Engineer: The target is baseplate hub assembly protein gp28: MNLNLILPLKKVVLPISNKEVSIPKMGLKHYNILKDVKGPDENLKLLIDSICPNLSPAEVDFVSIHLLEFNGKIKSRKEIDGYTYDINDVYVCQRLEFQYQGNTFYFRPPGKFEQFLTVSDMLSKCLLRVNDEVKEINFLEMPAFVLKWANDIFTTLAIPGPNGPITGIGNIIGLFE

The starting minibinder is: MSRRLEYAINRVAYLLFPGQQSRKEKERLIRDVRRAVEYFREEGFEEYARAAQRFLEKLEAEQ

The predicted pose of the binder on its target:
């Protein structure tokens, strides 16, 4: 019997690309892809690529959350202090444009598996342009608020909450445990 | 920095692949999550620190 033919799928529409992808129940097929264990981050990358290659970093997180939910690792709905959270209300909140002293700084998203030494290294490598110019910026010489830019750049997902959005995939997972 | 702060990816992978980490891989994961907790606290990201701390406690209880 081919177990892969009977595994359920959940279709979701990705928020940025508007692609439709199929979120699987994990079965022997998926565990066989990973039987030569290399590390949890590499295994996750291989699994997500098998669902849809070339996802943006926010889409990787979006797929990951639905993968956890569809496989029963987190709940779909959770009531906390009279407020009901629903995993289907998760959205992309990532900010990649920031203004300072009349200039607009444009960033690309950092890769989910991309390596950086420091926050300053991440900001420098992800900076695309300032206004219409490609420039090098020494973020170590900028005010400490650029740490808030870095946090917003790293933060891909949010969910509505009673006191405003709850942000970050780790915080969202914690809500639905 | 991103490698030290990859706790969210590691959390997803841990939940999806329970019991598939070697002892060395689990030790690396615990170290990386501990560093993420320290970073979030130092930078004032208290809710991220609390989420990472809960995950760390879960990992340490399973050793």
């Amino acid at each position: 019997m081919n177990l892969n033919l009977i595994l359920p799928l959940k279709k979701v529409v990705l928020p940025i690309s508007n692609k439709e992808v199929s979120i699987p129940k994990m079965g022997l097929k998926h565990y066989n892809i990973l039987k030569d264990v290399k590390g949890p981050d590499e295994n996750l990358k291989l699994l997500i690529d098998s669902i849809c290659p070339n996802l943006s970093p926010a889409e990787v997180d979006f797929v990951s959350i639905h993968l956890l939910e569809f496989n029963g690792k987190i709940k779909s709905r959770k009531e906390i202090d009279g407020y009901t959270y629903d995993i289907n209300d998760v959205y992309v909140c990532q900010r990649l444009e920031f203004q300072y002293q009349g200039n607009t700084f444009y960033f690309r998203p950092p890769g989910k598996f991309e390596q950086f030494l420091t926050v300053s290294d991440m900001l420098s490598k992800c900076l695309l342009r300032v206004n219409d110019e490609v420039k090098e910026i020494n973020f170590l010489e900028m005010p400490a608020f650029v740490l808030k830019w870095a946090n917003d750049i790293f933060t891909t997902l949010a969910i509505p909450g009673p006191n405003g959005p709850i942000t970050g995939i780790g915080n969202i997972i914690g809500l639905f445990e | 920095m991103s490698r030290r702060l990859e706790y969210a990816i590691n959390r997803v992978a841990y939940l999806l692949f329970p019991g598939q980490q070697s002892r060395k891989e689990k030790e690396r994961l615990i170290r990386d999550v501990r560093r993420a907790v320290e970073y979030f606290r130092e930078e004032g990201f208290e809710e991220y620190a609390r989420a990472a701390q809960r995950f760390l406690e879960k990992l340490e209880a399973e050793q």

Analyst: All structures and binding changes here are computed predictions, not laboratory measurements.

Engineer: Does mutating the binder's Arg11 to Leu impair binding to the target?

Analyst: No, it improves predicted binding, and Leu11 is carried forward. The starting binder cannot be placed reliably on the target, whereas now Leu11, in the first helix, rests against target Ile173. A hydrophobic side chain probably suits that neighbour better than a charged one.

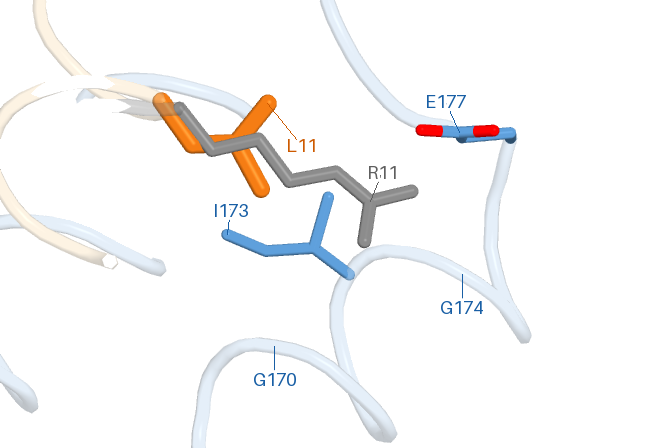
Arg11 to Leu, with the old side chain gray, the new one orange, and target residues including Ile173 and Glu177 blue. Only one of the repeated predictions is pictured each time, with dashes for its possible hydrogen bonds; the description keeps to bonds found in a majority of the models.

Engineer: Would Val12 to Ile together with Gln21 to Tyr help or hurt the interaction?

Analyst: Help, according to the prediction, so both stay. Ile12 brings an extra carbon to the same target residues that valine meets: Leu44, Ser64 and Leu68. In a binder loop, Tyr21 lies against target Pro40, which glutamine only grazes, while binder Tyr39 loses target Thr118. Fuller packing may explain the gain, but neither mutation can be credited alone.

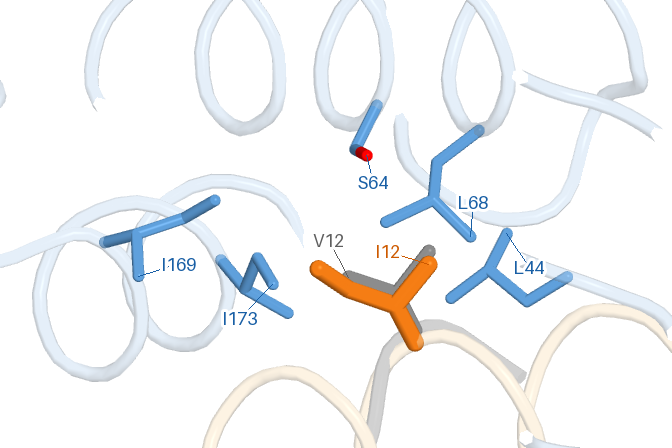
Val12 to Ile beside target Leu44, Ser64 and Leu68.

Engineer: Is Ala13 to Tyr expected to increase affinity?

Analyst: Yes, an increase is expected, and Tyr13 is kept. Alanine in this first-helix position touches target Pro40 and Leu44. Tyrosine spans target Leu34, Pro40 and Asn43 and hydrogen-bonds to Asn43, so both ring and hydroxyl may contribute. Binder Phe17 and Ala51 also gain contacts, while Tyr21 and Glu43 lose some.

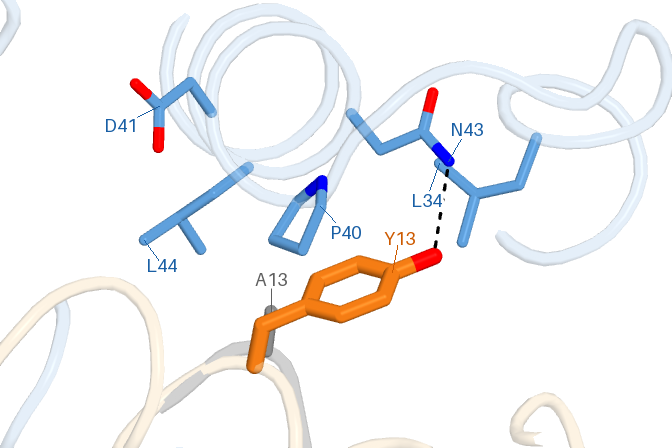
Ala13 to Tyr among target Leu34, Pro40, Asn43 and Leu44.

Engineer: Describe how the Tyr13 to Lys variant binds compared with the best design so far.

Analyst: It is predicted to bind far more weakly. Lysine touches target Pro40 and Leu44 but gives up Leu34 and the hydrogen bond to Asn43. Binder Ile9 and Phe17 lose some packing too. A flexible, charged chain seems a poor substitute for the ring on this largely nonpolar patch.

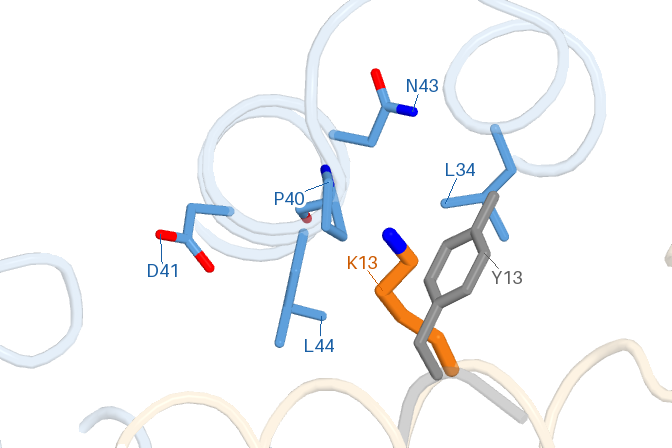
Tyr13 to Lys near target Leu34, Pro40, Asn43 and Leu44.

Engineer: My colleague thinks Leu5 to Phe binds more poorly than the best design so far. Is that true?

Analyst: No, it is predicted to bind more strongly, and Phe5 is retained. From the loop before the first helix, leucine reaches only target Phe154, while phenylalanine also meets Phe116, suggesting favorable packing among aromatic rings. Binder Tyr39 gains a hydrogen bond to the backbone of target Leu117, and binder Glu43 meets target Thr118.

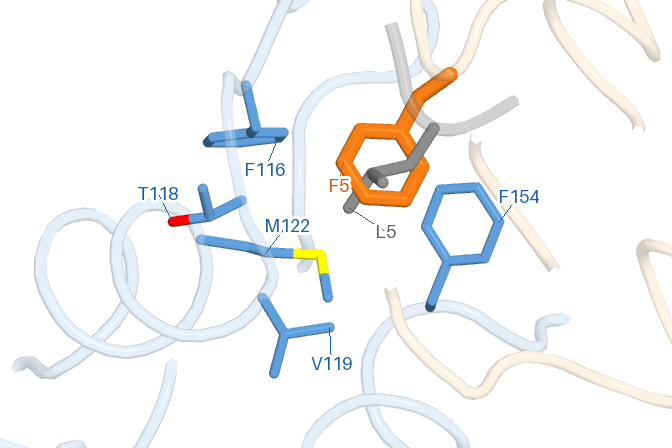
Leu5 to Phe with target Phe116, Met122 and Phe154.

Engineer: Does Met1 to Gln impair binding?

Analyst: Yes, predicted binding is impaired. The binder's first residue only brushes target Gln115 and Leu117 as methionine, and only Leu117 as glutamine. Such faint contacts do not explain the decline.

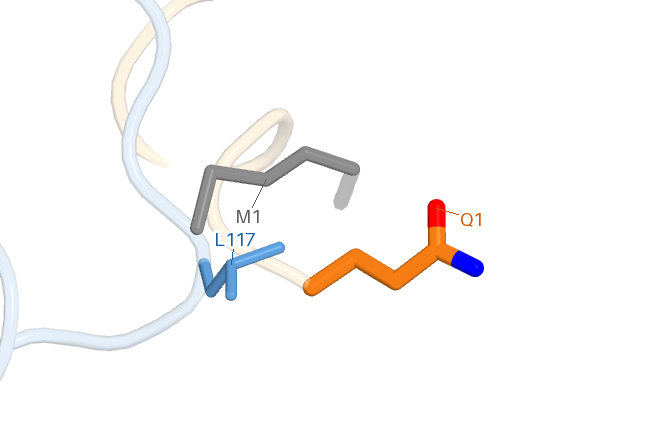
Met1 to Gln near target Leu117, with the old binder laid onto the new pose.

Engineer: Would Arg54 to Gln help or hurt?

Analyst: Hurt, by the prediction. Arg54, in the binder's third helix, skims target Gly170 and Asn171, whereas glutamine makes no lasting contact. Arginine's reach may matter, though its contact here is light.

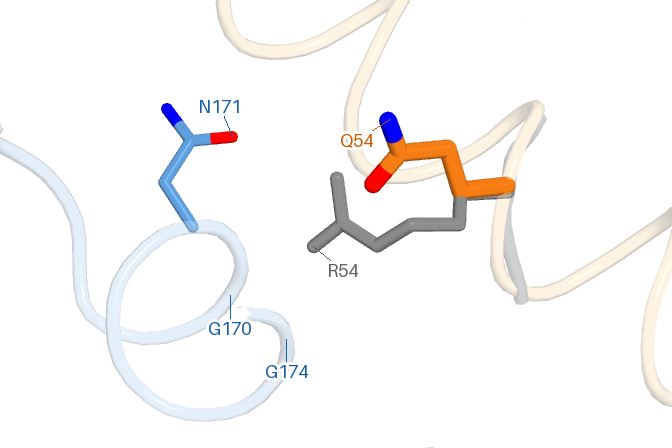
Arg54 to Gln opposite target Gly170 and Asn171.

Engineer: Is Tyr13 to Phe expected to increase affinity?

Analyst: No, a decrease is expected. The ring still covers target Pro40 and Asn43 and also touches Leu34, but without the hydroxyl it cannot hydrogen-bond to Asn43. That suggests the bond adds something beyond the packing.

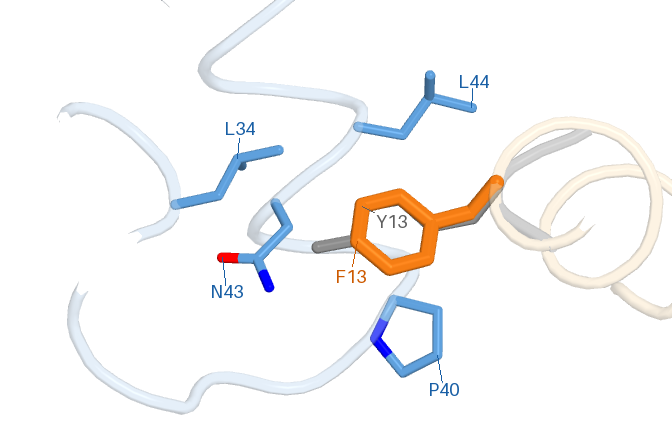
Tyr13 to Phe beside target Leu34, Pro40 and Asn43.

Engineer: How does the Glu6 to Ile variant compare with the best design so far?

Analyst: Its modelled binding is weaker. Glu6, in the binder's opening loop, has no stable partner on the target, while isoleucine touches target Asp41. Putting a nonpolar group against a carboxylate may be unfavorable, so an added contact need not be a gain.

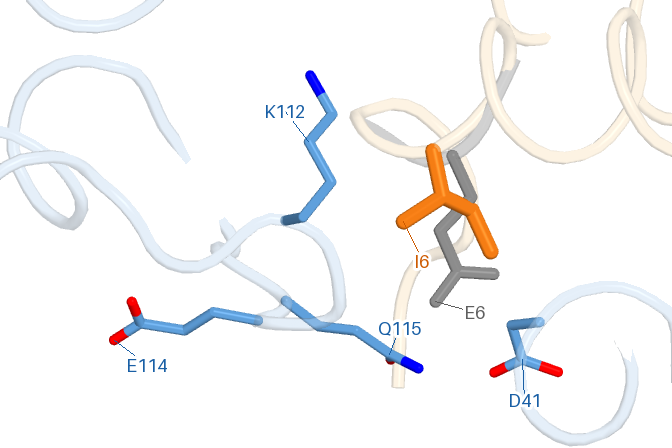
Glu6 to Ile near target Asp41 and Lys112.

Engineer: My colleague expects Tyr13 to Ala to weaken binding. Do you agree?

Analyst: Yes, and the predicted loss is large. Alanine holds neither target Pro40 nor Asn43, and binder Phe45 loses target Met122. Since phenylalanine costs less than alanine or lysine, position 13 appears to need the ring, with the hydroxyl adding more.

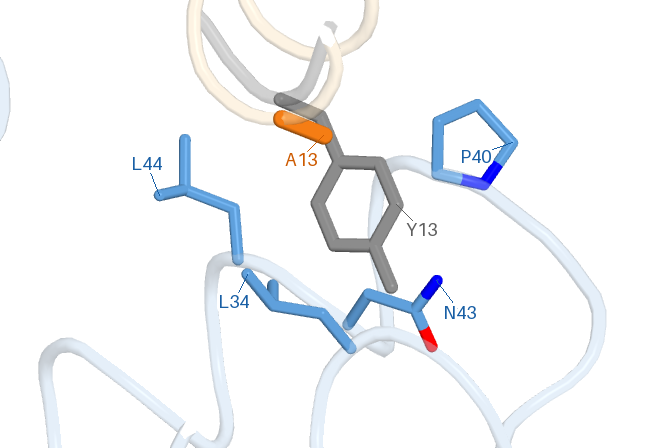
Tyr13 to Ala with target Leu34, Pro40 and Asn43.

Engineer: Does Arg54 to Asn impair binding?

Analyst: Yes, computed binding weakens. Like glutamine, asparagine loses the light touch on target Gly170 and Asn171, although binder Ser2 now meets target Gln115. Both replacements are shorter and neutral, so either length or charge could be arginine's advantage.

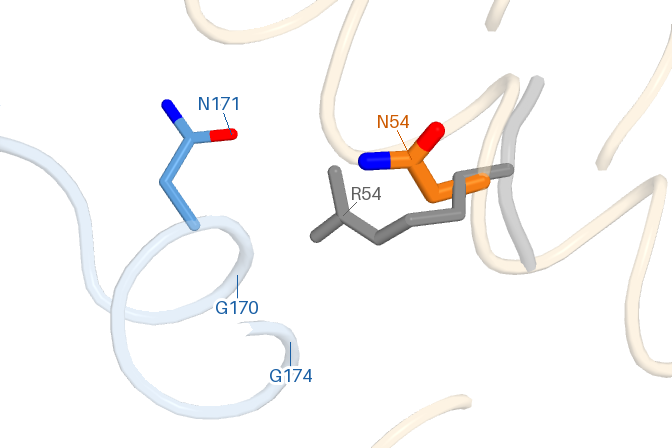
Arg54 to Asn opposite target Gly170 and Asn171.

Engineer: Would Ile9 to Tyr help or hurt?

Analyst: It is predicted to hurt badly. Ile9, in the first helix, fits among target Pro40, Asp41, Leu44 and Phe113. Tyrosine trades Pro40 for target Lys112 and hydrogen-bonds to its backbone, while binder Tyr39 loses target Leu117. The ring may be too bulky here, despite the new bond.

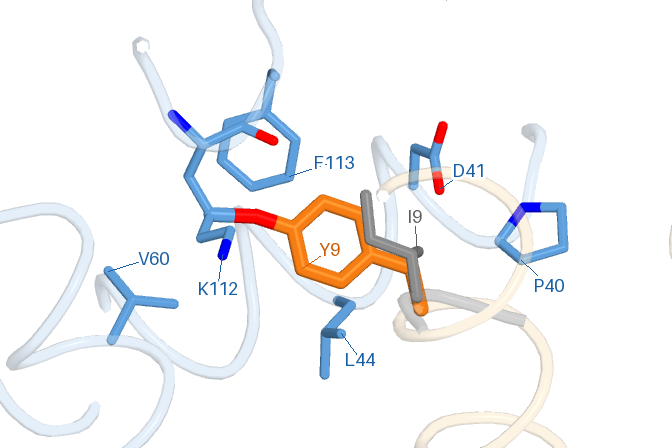
Ile9 to Tyr among target Pro40, Asp41, Leu44, Lys112 and Phe113.

Engineer: Is Phe45 to Asn expected to increase affinity?

Analyst: No, it is expected to fall. From a binder loop, Phe45 contacts target Val119, Met122, Leu147, Ala150, Asn151 and Phe154. Asparagine keeps none of these, and the binder shifts, with its Arg4 now hydrogen-bonding to target Asn151. A small polar group probably cannot fill this mostly hydrophobic site.

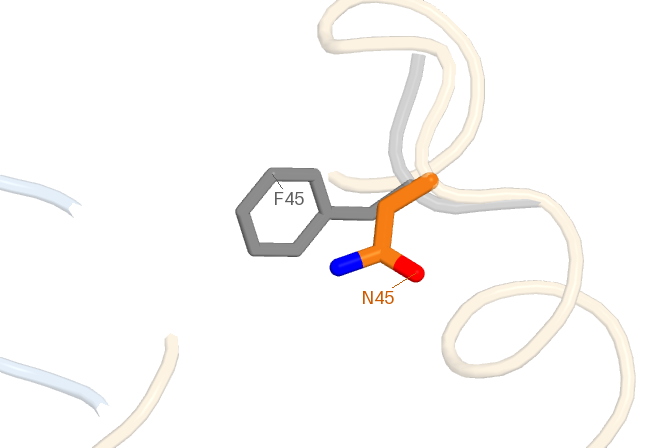
Phe45 to Asn, with the old binder laid onto the new pose and no target residue close enough to draw.

Engineer: Describe how Phe17 to Met compares with the best design so far.

Analyst: It binds much more weakly in the prediction. Phe17, just past the first helix, sits against target Met26, Tyr31, Leu34 and Leu47. Methionine loses Met26 and Leu47 and picks up target Lys35. Binder Tyr13 also moves its hydrogen bond from target Asn43 to the Leu34 backbone. Both side chains are hydrophobic, so the ring's shape seems to matter.

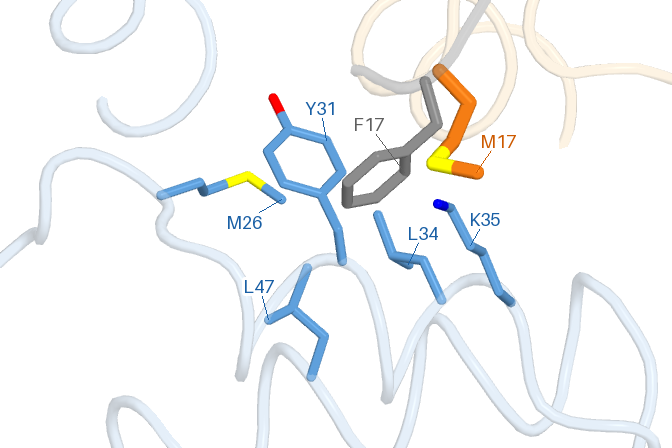
Phe17 to Met among target Met26, Tyr31, Leu34, Lys35 and Leu47.

Engineer: Is it true, as my colleague thinks, that Leu16 to Ile binds more poorly?

Analyst: Yes, far more poorly by the prediction. Leu16, in the first helix, lies against target Leu67 and Leu68. Isoleucine keeps Leu68 but exchanges Leu67 for target Met26. Branching nearer the backbone may spoil the fit, though the contacts hardly explain so large a loss.

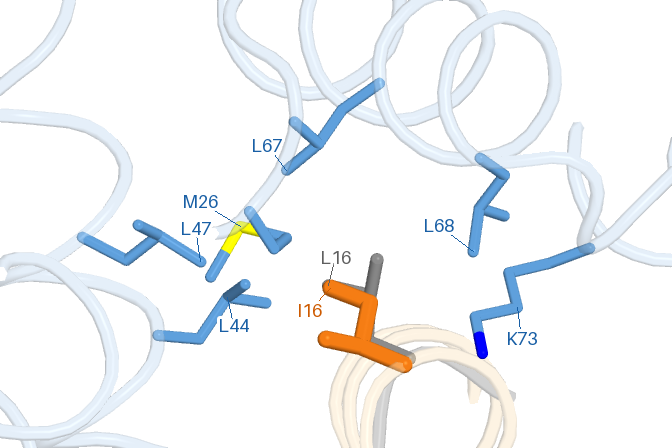
Leu16 to Ile beside target Met26, Leu67 and Leu68.

Engineer: Does Tyr39 to Val impair binding?

Analyst: No, predicted binding improves, and Val39 is carried forward. Tyr39, in the second helix, touches target Leu117 and hydrogen-bonds to its backbone, while valine has no persistent target contact. The contacts do not explain the gain, but that hydrogen bond appears dispensable.

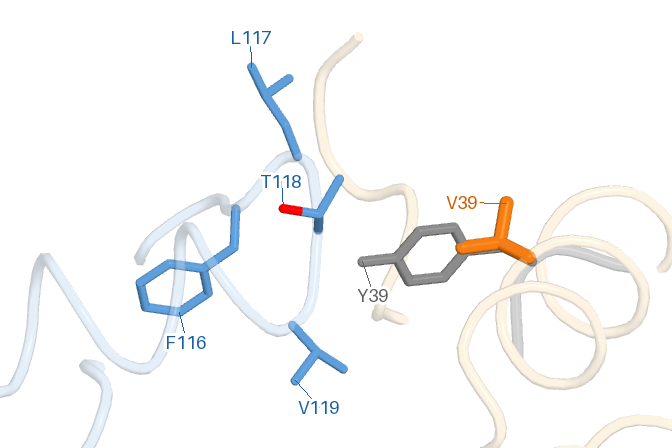
Tyr39 to Val near target Leu117 and Thr118.

Engineer: Would Lys58 to Tyr help or hurt?

Analyst: Hurt, and the predicted drop is large. Lys58, in the third helix, forms a salt bridge with target Glu177. With tyrosine, the binder can no longer be placed with confidence. The charge pair may help anchor this helix.

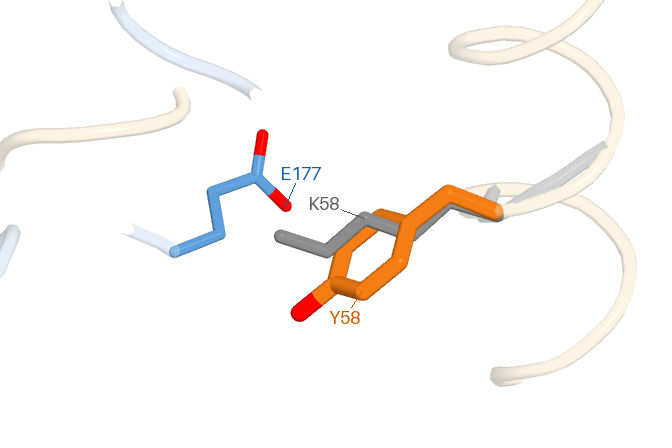
Lys58 to Tyr beside target Glu177, with the variant laid onto the earlier design's pose.

Engineer: Is Ile12 to Thr expected to increase affinity?

Analyst: No, a large decrease is expected. Threonine keeps target Leu44 and Leu68 but loses Ser64. The binder shifts, and its Phe5 leaves target Phe116, Thr118 and Val119. A hydroxyl between two leucines is probably costly where valine and isoleucine offer only hydrocarbon.

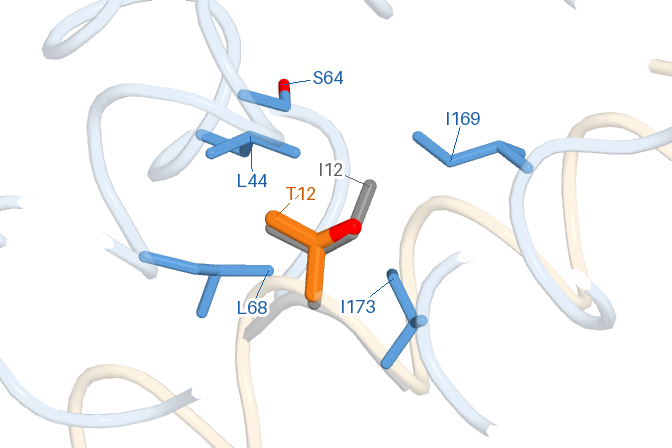
Ile12 to Thr beside target Leu44, Ser64 and Leu68.

Engineer: Which design is best overall?

Analyst: The one combining Leu5 to Phe, Arg11 to Leu, Val12 to Ile, Ala13 to Tyr, Gln21 to Tyr and Tyr39 to Val. It is predicted to bind far better than the start, with a confidently modelled interface.

Its sequence is: MSRRFEYAINLIYYLLFPGQYSRKEKERLIRDVRRAVEVFREEGFEEYARAAQRFLEKLEAEQ

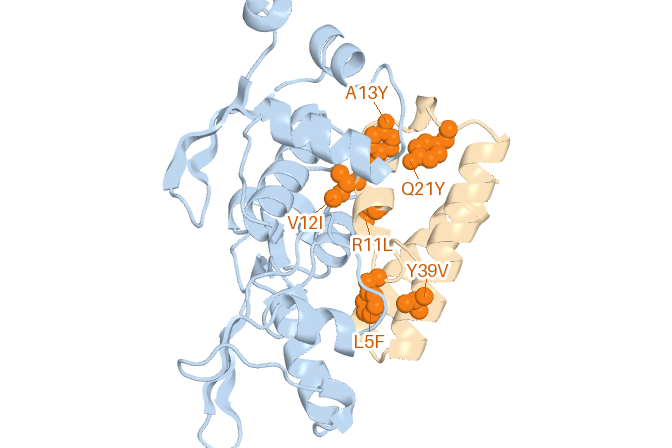
The final complex, with the target pale blue, the binder pale orange and side chains that differ from the start as orange spheres.

Engineer: What does this target want from a binder?

Analyst: The predictions favor a closely fitted hydrophobic face on the binder's first helix: Ile9 and Ile12 around target Leu44, Leu11 on target Ile173, and Leu16 on target Leu67 and Leu68. They favor aromatic rings in the loops, with binder Phe5 and Phe45 around target Phe154, and binder Phe17 by target Tyr31 and Leu47.

The favored polar partners are binder Tyr13 with target Asn43, binder Lys58 with target Glu177, and binder Arg54, which hydrogen-bonds to target Asn171 in the final design. Binder position 39 does better with valine than with tyrosine.

On the binder, the predictions argue against losing the rings at 13, 17 or 45, a bulky ring at 9, arginine at 11, a polar group at 12, altered branching at 16, a shorter neutral residue at 54, and giving up the salt bridge at 58.